Interviewer: What is the target, and where does the binder sit?

Designer: It is a glycosyl transferase family 1 domain-containing protein from Bacteroidales. The site is mostly helical, with a hydrophobic middle and charged edges. A 63-residue minibinder lays its helix 2 across it, flanked by helices 1 and 3. Every structure and binding outcome here is computed from a model, not measured.

Interviewer: The target sequence is: MKPDKYICYIGRPSYQKNPLFFVEVAKEVHFFHPEIKFVLLGVGYYSPELDRMKTKIAEYALEEVINLFPWLDHKKTLEYVDNSLFYLTVARYEGLPLAVIEAMSLGKAIVASDVAGNKDCVQDGYNGRLIPLEKGAFVKAICELVEDKVKRDLYGNNSRILFERKFLITNRIQELEAIYQSVKL

The starting binder is: MTKEEVLALFKELHRRLKEKLDRKGASPDDRAENIFDLRSFAFIFLAAIGMEDFYDEIDAALD

Modelled complex:
């Protein structure tokens, strides 16, 4: 049995992660590429837009297209990212987008909303696409990457290069620790 | 950094994060997301210093 081709997004269905927009984008991509699935990981114990998201998925008959997973163990989550076609985020805002950085370290192309945080990780046309929060623009960028494996692989390789240049600095461990503490602690 | 130093670092970050989340009265979803994010940071950190093979031990320590 051939494994499903899917696009991966990590985030609790919240205003920040913009889940209703994600469903609208997935609906339109599905029209052009019915074989492509979407995986959202991090559907937690309380997800403020979860019920609205599920209602829209049912309304559009996308239950077999958009797969919602709870917080899996982290290693299983990384397996989902690693086996994806590419990583997607449509978040309205980000501080330090750890999931994007993880996806880059795994060599994945990124399609990301053109917002602070994501702008620090993604160079449009190099390791992915930076897209304004407009449905048509996301659908176009996603379909482009779905249809072009060479570009996905190129962007993915460039993601790893950017990760190594920007985040993988042997002498910069204290800076990474300080960044994490400034955001979370 | 030695493996022992890295482990100690993440155990301390874990303790401080849980203490902060307790102080703030964080919801179960907030706790789950924040601990997941610490695991993400740990993975990135180990990748940055060439110690990816140590992640399983760090992952276990963050329970």
């Amino acid at each position: 049995m051939k494994p499903d081709k899917y696009i991966c997004y990590i985030g609790r269905p919240s205003y920040q992660k913009n889940p209703l927009f994600f469903v609208e984008v997935a609906k339109e991509v599905h029209f052009f590429h019915p074989e492509i699935k979407f995986v959202l990981l991090g559907v937690g114990y309380y997800s403020p837009e979860l019920d609205r998201m599920k209602t829209k998925i049912a309304e559009y008959a996308l239950e077999e297209v958009i797969n919602l997973f709870p917080w899996l163990d982290h290693k299983k989550t990384l397996e989902y990212v690693d086996n994806s076609l590419f990583y997607l985020t449509v978040a309205r805002y980000e501080g330090l987008p750890l999931a994007v950085i993880e996806a880059m370290s795994l060599g994945k192309a990124i399609v990301a909303s053109d917002v602070a945080g994501n702008k620090d990780c993604v160079q449009d046309g190099y390791n992915g696409r930076l897209i304004p929060l407009e449905k048509g623009a996301f659908v176009k960028a996603i379909c482009e990457l779905v249809e072009d494996k060479v570009k996905r692989d190129l962007y993915g390789n460039n993601s790893r290069i950017l990760f190594e240049r920007k985040f993988l600095i042997t002498n910069r461990i204290q800076e990474l620790e300080a960044i994490y503490q400034s955001v979370k602690l | 950094m030695t493996k022992e130093e890295v482990l100690a670092l993440f155990k301390e970050l874990h303790r401080r994060l849980k203490e902060k989340l307790d102080r703030k009265g964080a919801s179960p979803d907030d706790r789950a997301e924040n601990i997941f994010d610490l695991r993400s940071f740990a993975f990135i950190f180990l990748a940055a210093i060439g110690m990816e093979d140590f992640y399983d031990e760090i992952d276990a320590a963050l329970d």

Binder Leu17 in helix 1 touches target Leu185. Ser40 in helix 2 rests against target Leu98 and hydrogen-bonds to His74 and Glu102. Does Leu17Pro with Ser40Val raise, lower or preserve binding?

Designer: It lowers predicted binding sharply, leaving no reliable docking arrangement. Proline may disrupt helix 1, and valine cannot make serine's side-chain hydrogen bonds, but this mutant doesn't separate the two.

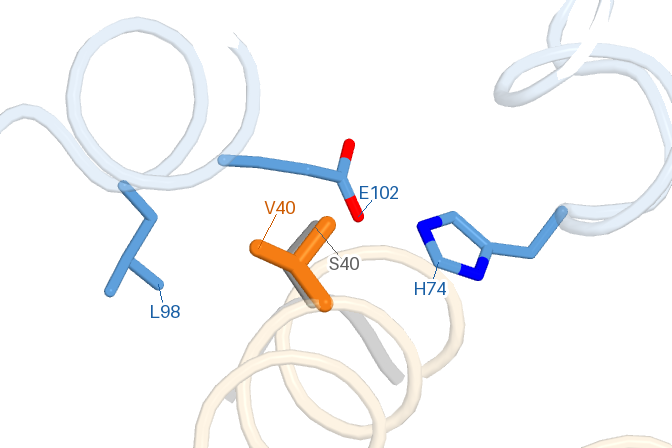
Ser40Val is shown with the old side chain gray, the new one orange, and target His74, Leu98 and Glu102 blue. The close-ups each come from a single predicted structure, whose polar contacts are dashed; only those that persist from model to model count as bonds in the text.

Interviewer: Binder Arg16, in helix 1, lies against target Leu185. How does binding shift, if at all, with Arg16Ala?

Designer: It doesn't shift appreciably in the prediction. Alanine still touches Leu185, suggesting the long charged side chain adds little here. The starting design remains the running best.

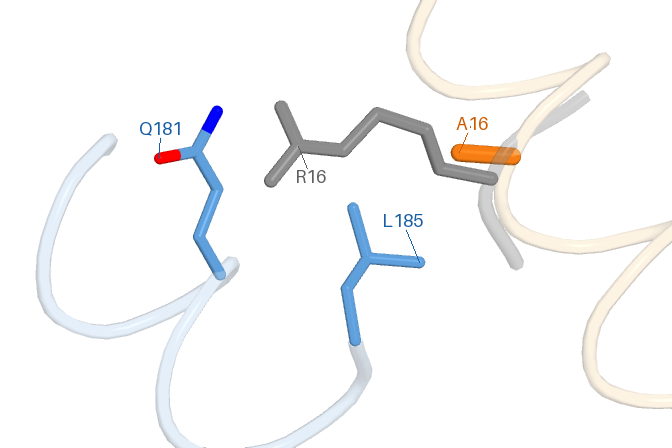
Arg16Ala is shown with target Gln181 and Leu185.

Interviewer: Return to binder Ser40, bonded to target His74 and Glu102. Would Ser40Gln be an upgrade?

Designer: Yes, a predicted upgrade, and it becomes the running best. Glutamine keeps the Leu98 contact and the Glu102 hydrogen bond but gives up the bond to His74. A polar side chain seems to suit this spot, though the contacts don't explain the gain.

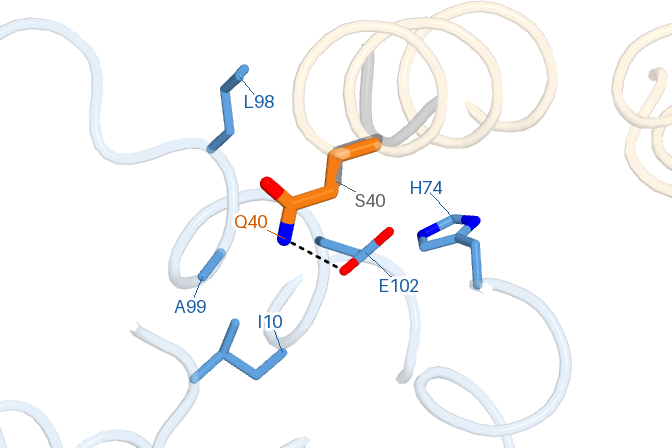
Ser40Gln is shown with target His74, Leu98 and Glu102.

Interviewer: Binder Asp56, in helix 3, forms a salt bridge with target Lys75. What does Asp56Ser do to the strength of the complex?

Designer: Nothing notable in the model, so it isn't kept. Serine hydrogen-bonds to Lys75 instead, which suggests the negative charge is dispensable.

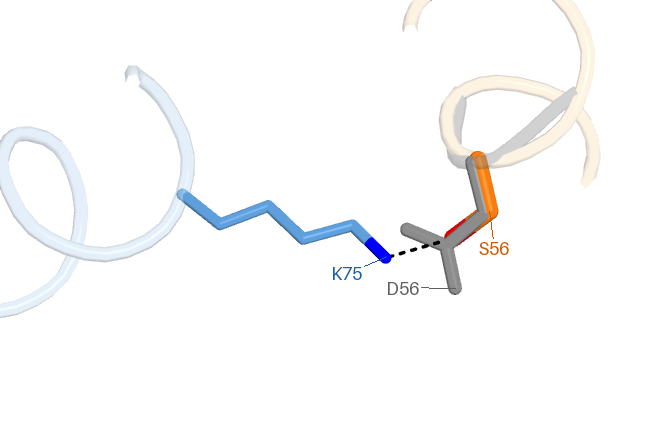
Asp56Ser is shown with target Lys75.

Interviewer: Binder Glu33, in helix 2, pairs with target Arg12 and touches Trp71. Does Glu33Asp raise, lower or preserve binding?

Designer: It lowers predicted binding. Aspartate keeps the salt bridge but loses Trp71. Glutamate's extra methylene probably lets it reach both loop residues at once.

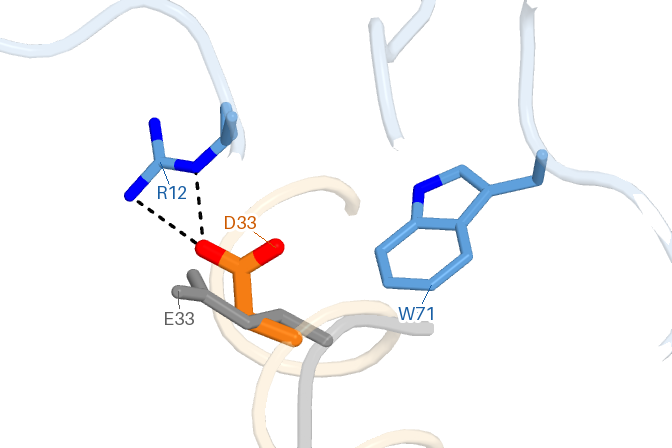
Glu33Asp is shown with target Arg12 and Trp71.

Interviewer: Binder Leu17 touches target Leu185. In helix 2, Asp30 and Asp37 pair with target Arg12 and Lys184 respectively, and Ile44 nestles among target Leu98, Ile101, Glu102 and Phe163. How does binding shift with Leu17Glu, Asp30Glu, Asp37Trp and Ile44Asn?

Designer: It shifts far downward in the model, which finds no dependable placement. Losing the Lys184 salt bridge and putting polar asparagine in a largely hydrophobic pocket are plausible causes, though neither is isolated.

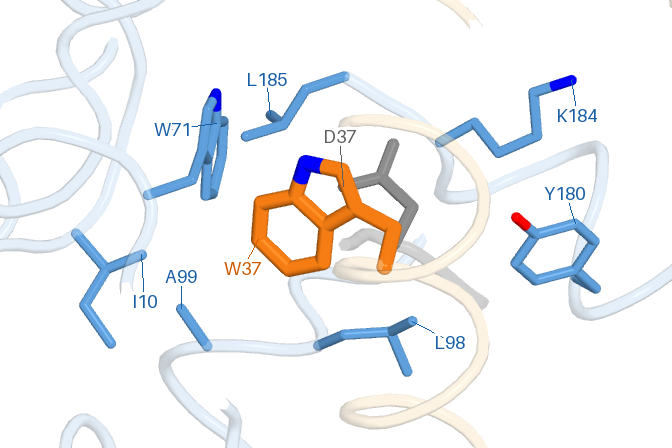
Asp37Trp is shown with target Trp71, Leu98, Tyr180 and Lys184.

Interviewer: Late in helix 2, binder Ala47 touches target Phe163, and Ala48 touches target Phe167. Would Ala47Ser with Ala48Phe be an upgrade?

Designer: No, a large predicted downgrade. Serine keeps its contact and phenylalanine reaches target Phe163, Phe167 and Ile169, yet helix 1 loses contacts with target Glu177, Gln181 and Leu185. The added bulk may tilt the binder, or the hydroxyl may suit this aromatic patch poorly.

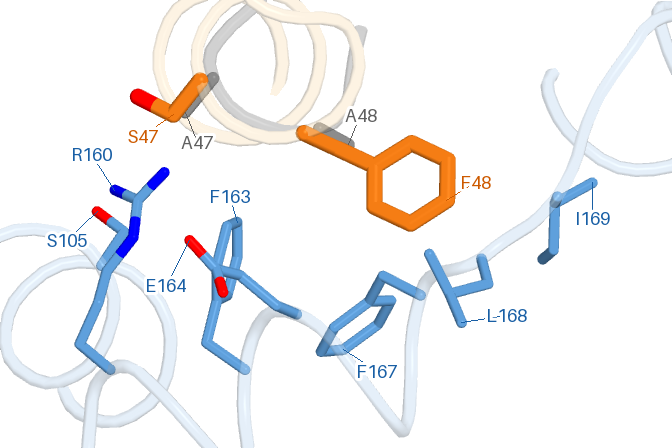
Ala47Ser and Ala48Phe are shown with target Phe163, Phe167 and Ile169.

Interviewer: Binder Leu38, in helix 2, sits against target Tyr180. What does Leu38Phe do to the complex?

Designer: It greatly weakens the modelled complex. The ring finds no lasting target contact, and binder Leu9, Leu13 and Arg16 lose contacts too. Leucine's shape probably helps seat helices 1 and 2 together.

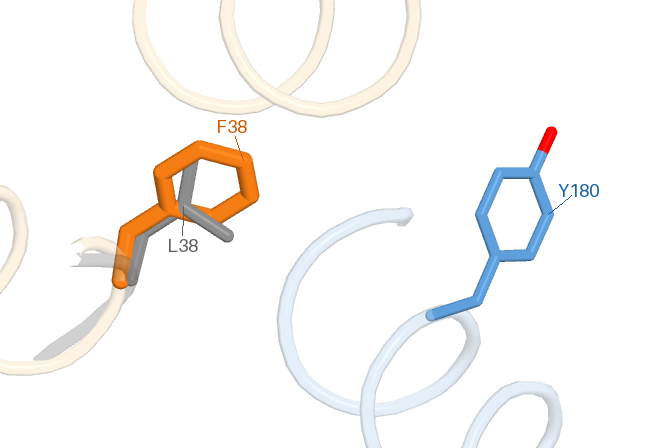
Leu38Phe is shown with target Tyr180.

Interviewer: Take that same leucine beside target Tyr180. Does Leu38Lys raise, lower or preserve binding?

Designer: It lowers predicted binding severely, and no convincing bound arrangement emerges. Burying a charge is likely costly. With the phenylalanine result, this suggests the position needs both hydrophobicity and a particular shape.

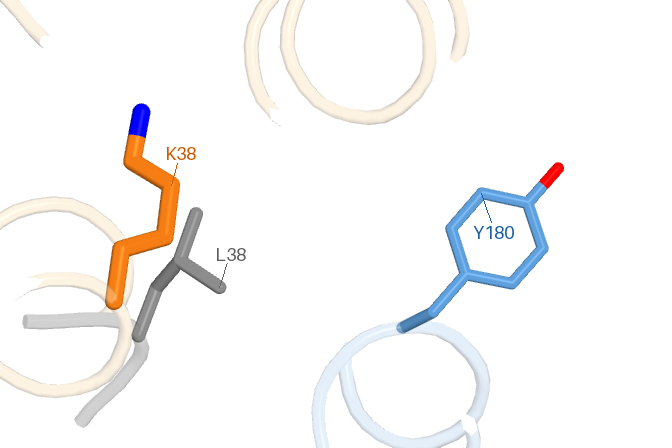
Leu38Lys is shown with target Tyr180.

Interviewer: Binder Ala32, in helix 2, touches target Trp71, Asp37 meets target Leu98 and Lys184, and Leu38 meets target Tyr180. Tyr55, in helix 3, hydrogen-bonds to target His74 and touches Lys75. How does binding shift with Ala32Glu, Asp37Glu, Leu38Phe and Tyr55Phe?

Designer: The prediction shifts far downward. Binder Glu32 keeps Trp71, but Glu37 loses the salt bridge, Phe55 loses the hydrogen bond, and Phe38 again lacks a stable partner. Leu38Phe alone could account for the drop, so the others are hard to judge.

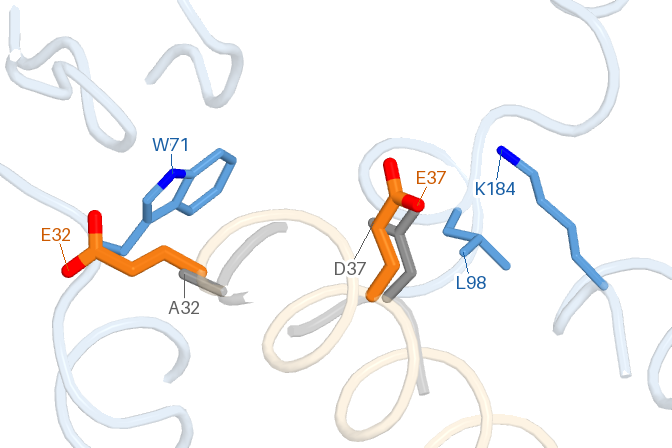
Asp37Glu and Ala32Glu are shown with target Trp71, Leu98 and Lys184.

Interviewer: Binder Phe45, in helix 2, rests on target Ile173. Suppose someone swaps in Phe45Ile. Is that an upgrade?

Designer: No, a predicted downgrade. Isoleucine touches target Leu176 instead, and helix 1 again sheds contacts. The smaller, branched side chain may let the binder settle differently.

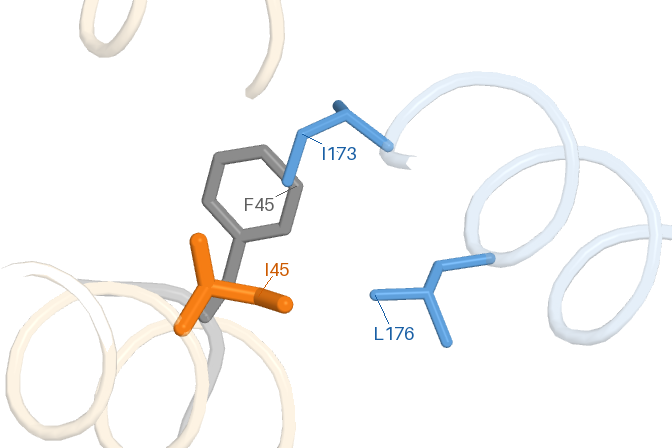
Phe45Ile is shown with target Ile173 and Leu176.

Interviewer: Binder Arg16 touches target Leu185, Ile44 fills the pocket by target Ile101, and Phe45 meets target Ile173. Asp59, in helix 3, grazes target Lys75. What do Arg16Glu, Ile44Met, Phe45Leu and Asp59Ser do to the complex?

Designer: They greatly weaken it in the model. Methionine keeps isoleucine's partners, but binder Glu16 and Ser59 make no persistent contact, and Leu45 moves to target Leu176. That echoes Phe45Ile, so losing the ring may contribute, though the blame cannot be divided.

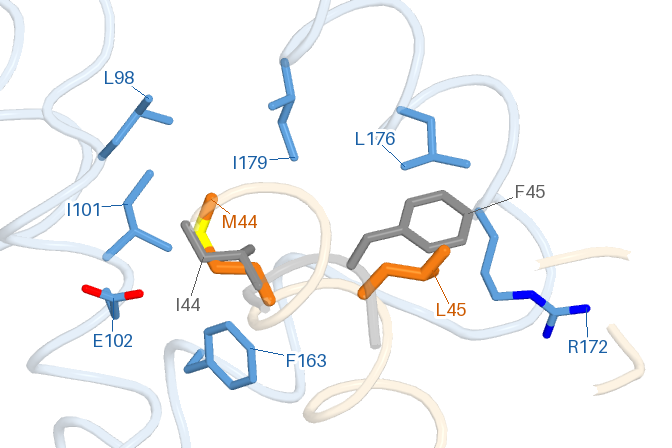
Ile44Met and Phe45Leu are shown with target Leu98, Ile101, Phe163 and Leu176.

Interviewer: In helix 2, binder Ala32 touches target Trp71, and Asn34 only brushes target Tyr180. Does Ala32Glu with Asn34Glu raise, lower or preserve binding?

Designer: It raises predicted binding, and both join Gln40 in the running best. Binder Glu32 stays against Trp71, Glu34 forms a salt bridge with target Lys184, and Arg16 gains a hydrogen bond to target Gln181. The new charge pair is a plausible reason, but neither substitution appears alone.

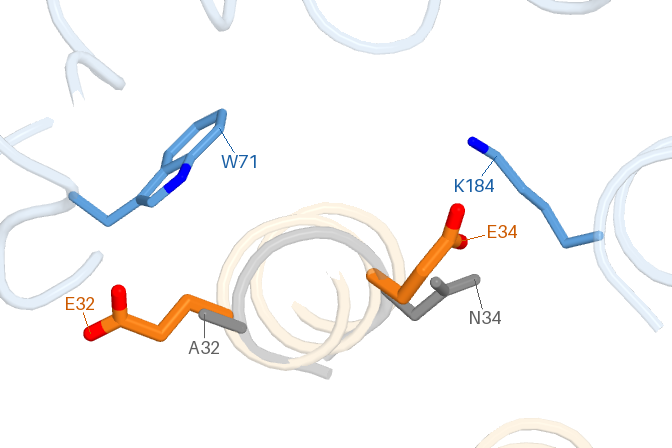
Asn34Glu and Ala32Glu are shown with target Trp71 and Lys184.

Interviewer: Binder Gln40 touches target Leu98 and hydrogen-bonds to Glu102, while Ala47 meets target Phe163. How does binding shift with Gln40Leu and Ala47Ser?

Designer: It shifts steeply downward in the prediction, with no trustworthy placement. Leucine may leave target Glu102 covered without a polar partner. However, Ala47Ser also appears in an earlier poor mutant, so either could be responsible.

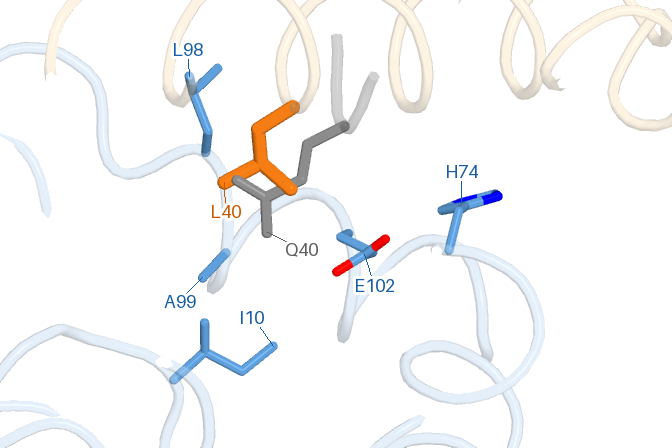
Gln40Leu is shown with target His74, Leu98 and Glu102.

Interviewer: Binder Phe41, in helix 2, spans target Leu98, Leu176, Glu177 and Tyr180, and Ala48 touches target Phe167 and Ile173. Would Phe41Leu with Ala48Leu be an upgrade?

Designer: No, a large computed downgrade. Binder Leu41 reaches only target Arg172 and Leu176, Leu48 lies against target Phe163 and Phe167, and helix 1 loses its hold on target Gln181. Removing a broad ring while enlarging a small residue probably spoils the fit.

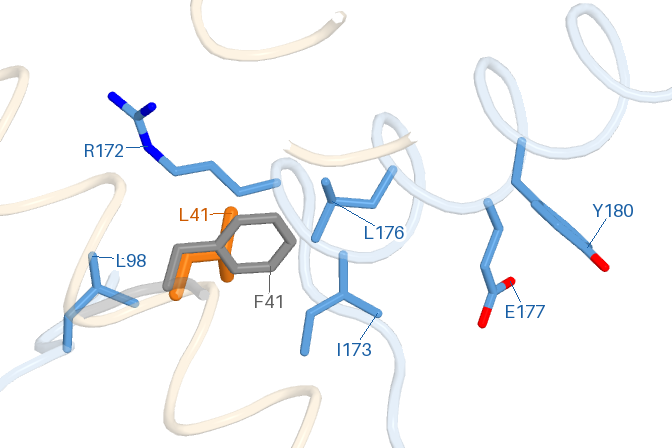
Phe41Leu is shown with target Leu98, Arg172, Leu176, Glu177 and Tyr180.

Interviewer: Binder Lys24, in helix 1, has no regular target partner, and Arg39, in helix 2, touches target His74. What do Lys24Ala and Arg39Lys do to the complex?

Designer: They weaken it in the model. The new lysine still touches His74, while binder Glu52 loses a salt bridge with target Arg160. The contacts at the substituted positions don't explain the decline.

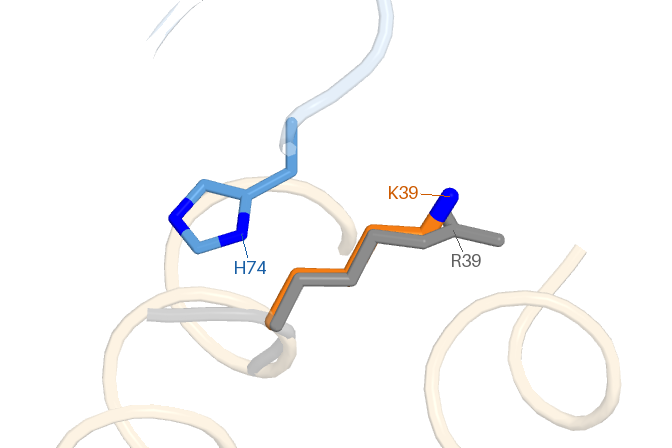
Arg39Lys is shown with target His74.

Interviewer: Binder Arg39 touches target His74, Gln40 bonds to target Glu102, and Asp56 pairs with target Lys75. Ile58, in helix 3, has no consistent target contact. Do Arg39Lys, Gln40Thr, Asp56Ser and Ile58Val raise, lower or preserve binding?

Designer: They raise predicted binding, and all enter the running best. Threonine hydrogen-bonds to target His74 while touching Leu98 and Glu102. Binder Lys39 keeps its contact, Ser56 only skims target Lys75, Val58 stays off the interface, and Tyr55 gains target Leu78. Threonine may combine serine's hydroxyl with a little more packing, but it cannot take sole credit.

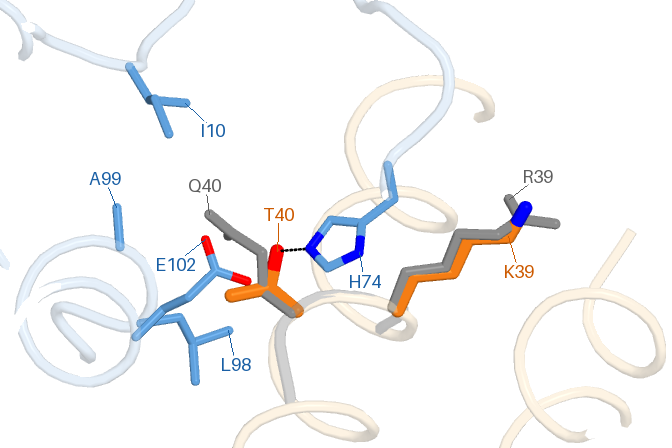
Gln40Thr and Arg39Lys are shown with target His74, Leu98 and Glu102.

Interviewer: In helix 1, binder Arg16 hydrogen-bonds to target Gln181, and Lys20 to the backbone of target Lys184. In helix 2, Asp37 pairs with that target lysine, and Phe43 touches target His74, Leu78, Glu102 and Leu106. How does binding shift with Arg16Glu, Lys20Ala, Asp37Glu and Phe43Tyr?

Designer: Predicted binding shifts far downward. Those hydrogen bonds and the salt bridge disappear, tyrosine loses target Leu106, and helix 1's leucines lose contacts. The grip on the target's C-terminal end probably loosens, though no single cause is isolated.

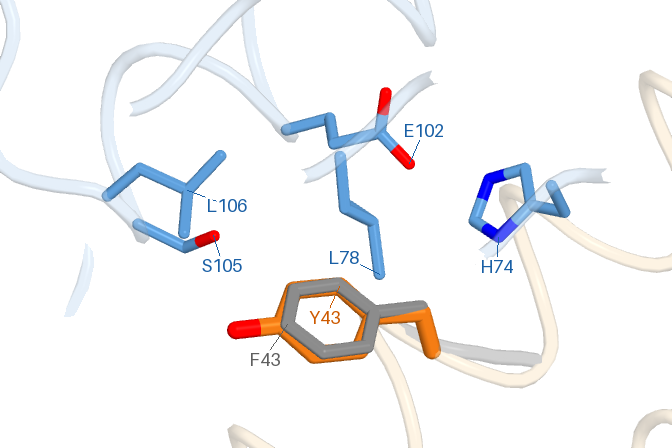
Phe43Tyr is shown with target His74, Leu78, Glu102 and Leu106.

Interviewer: Which design is best overall?

Designer: The one carrying Ala32Glu, Asn34Glu, Arg39Lys, Ser40Thr, Asp56Ser and Ile58Val relative to the start. It is predicted to bind far better, with a confidently modelled interface.

Its sequence is: MTKEEVLALFKELHRRLKEKLDRKGASPDDREEEIFDLKTFAFIFLAAIGMEDFYSEVDAALD

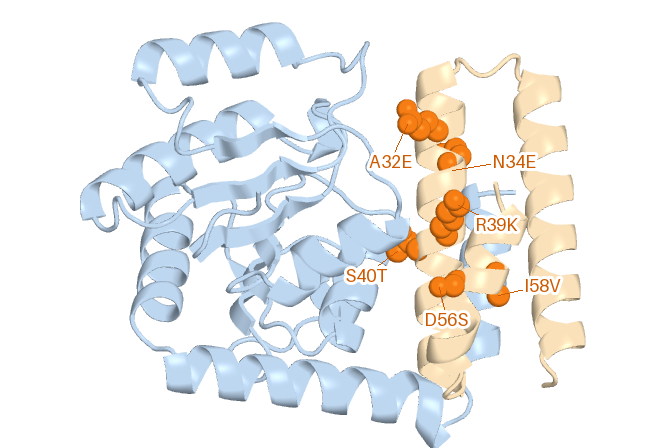
The whole final complex is shown with the target pale blue, the binder pale orange, and side chains that differ from the start as orange spheres.

Interviewer: What does this target want from a binder?

Designer: The predictions favor a closely fitted hydrophobic face on helix 2. That means binder Leu38 against target Tyr180, Phe45 against target Ile173 and, on less direct evidence, rings at 36, 41 and 43, isoleucine at 44, and alanines at 47 and 48. Within that face, position 40 favors a polar side chain that can hydrogen-bond to target His74 or Glu102.

Around it, they favor acidic residues: binder Asp30 and Glu33 for target Arg12, and Glu34 and Asp37 for target Lys184. Helix 1 holds target Glu177, Gln181 and Leu185 with its leucines, and helix 3 offers Tyr55 to target His74, while position 56 needs no charge.

They disfavor a ring or a positive charge at 38, a shorter acid at 33, and loss of the ring at 45. Judging only from combined substitutions, they also argue against nonpolar residues at 40 and bulk at 48. Poor fits on helix 2 often coincide with lost contacts on helix 1, so each substitution is best judged across the whole interface.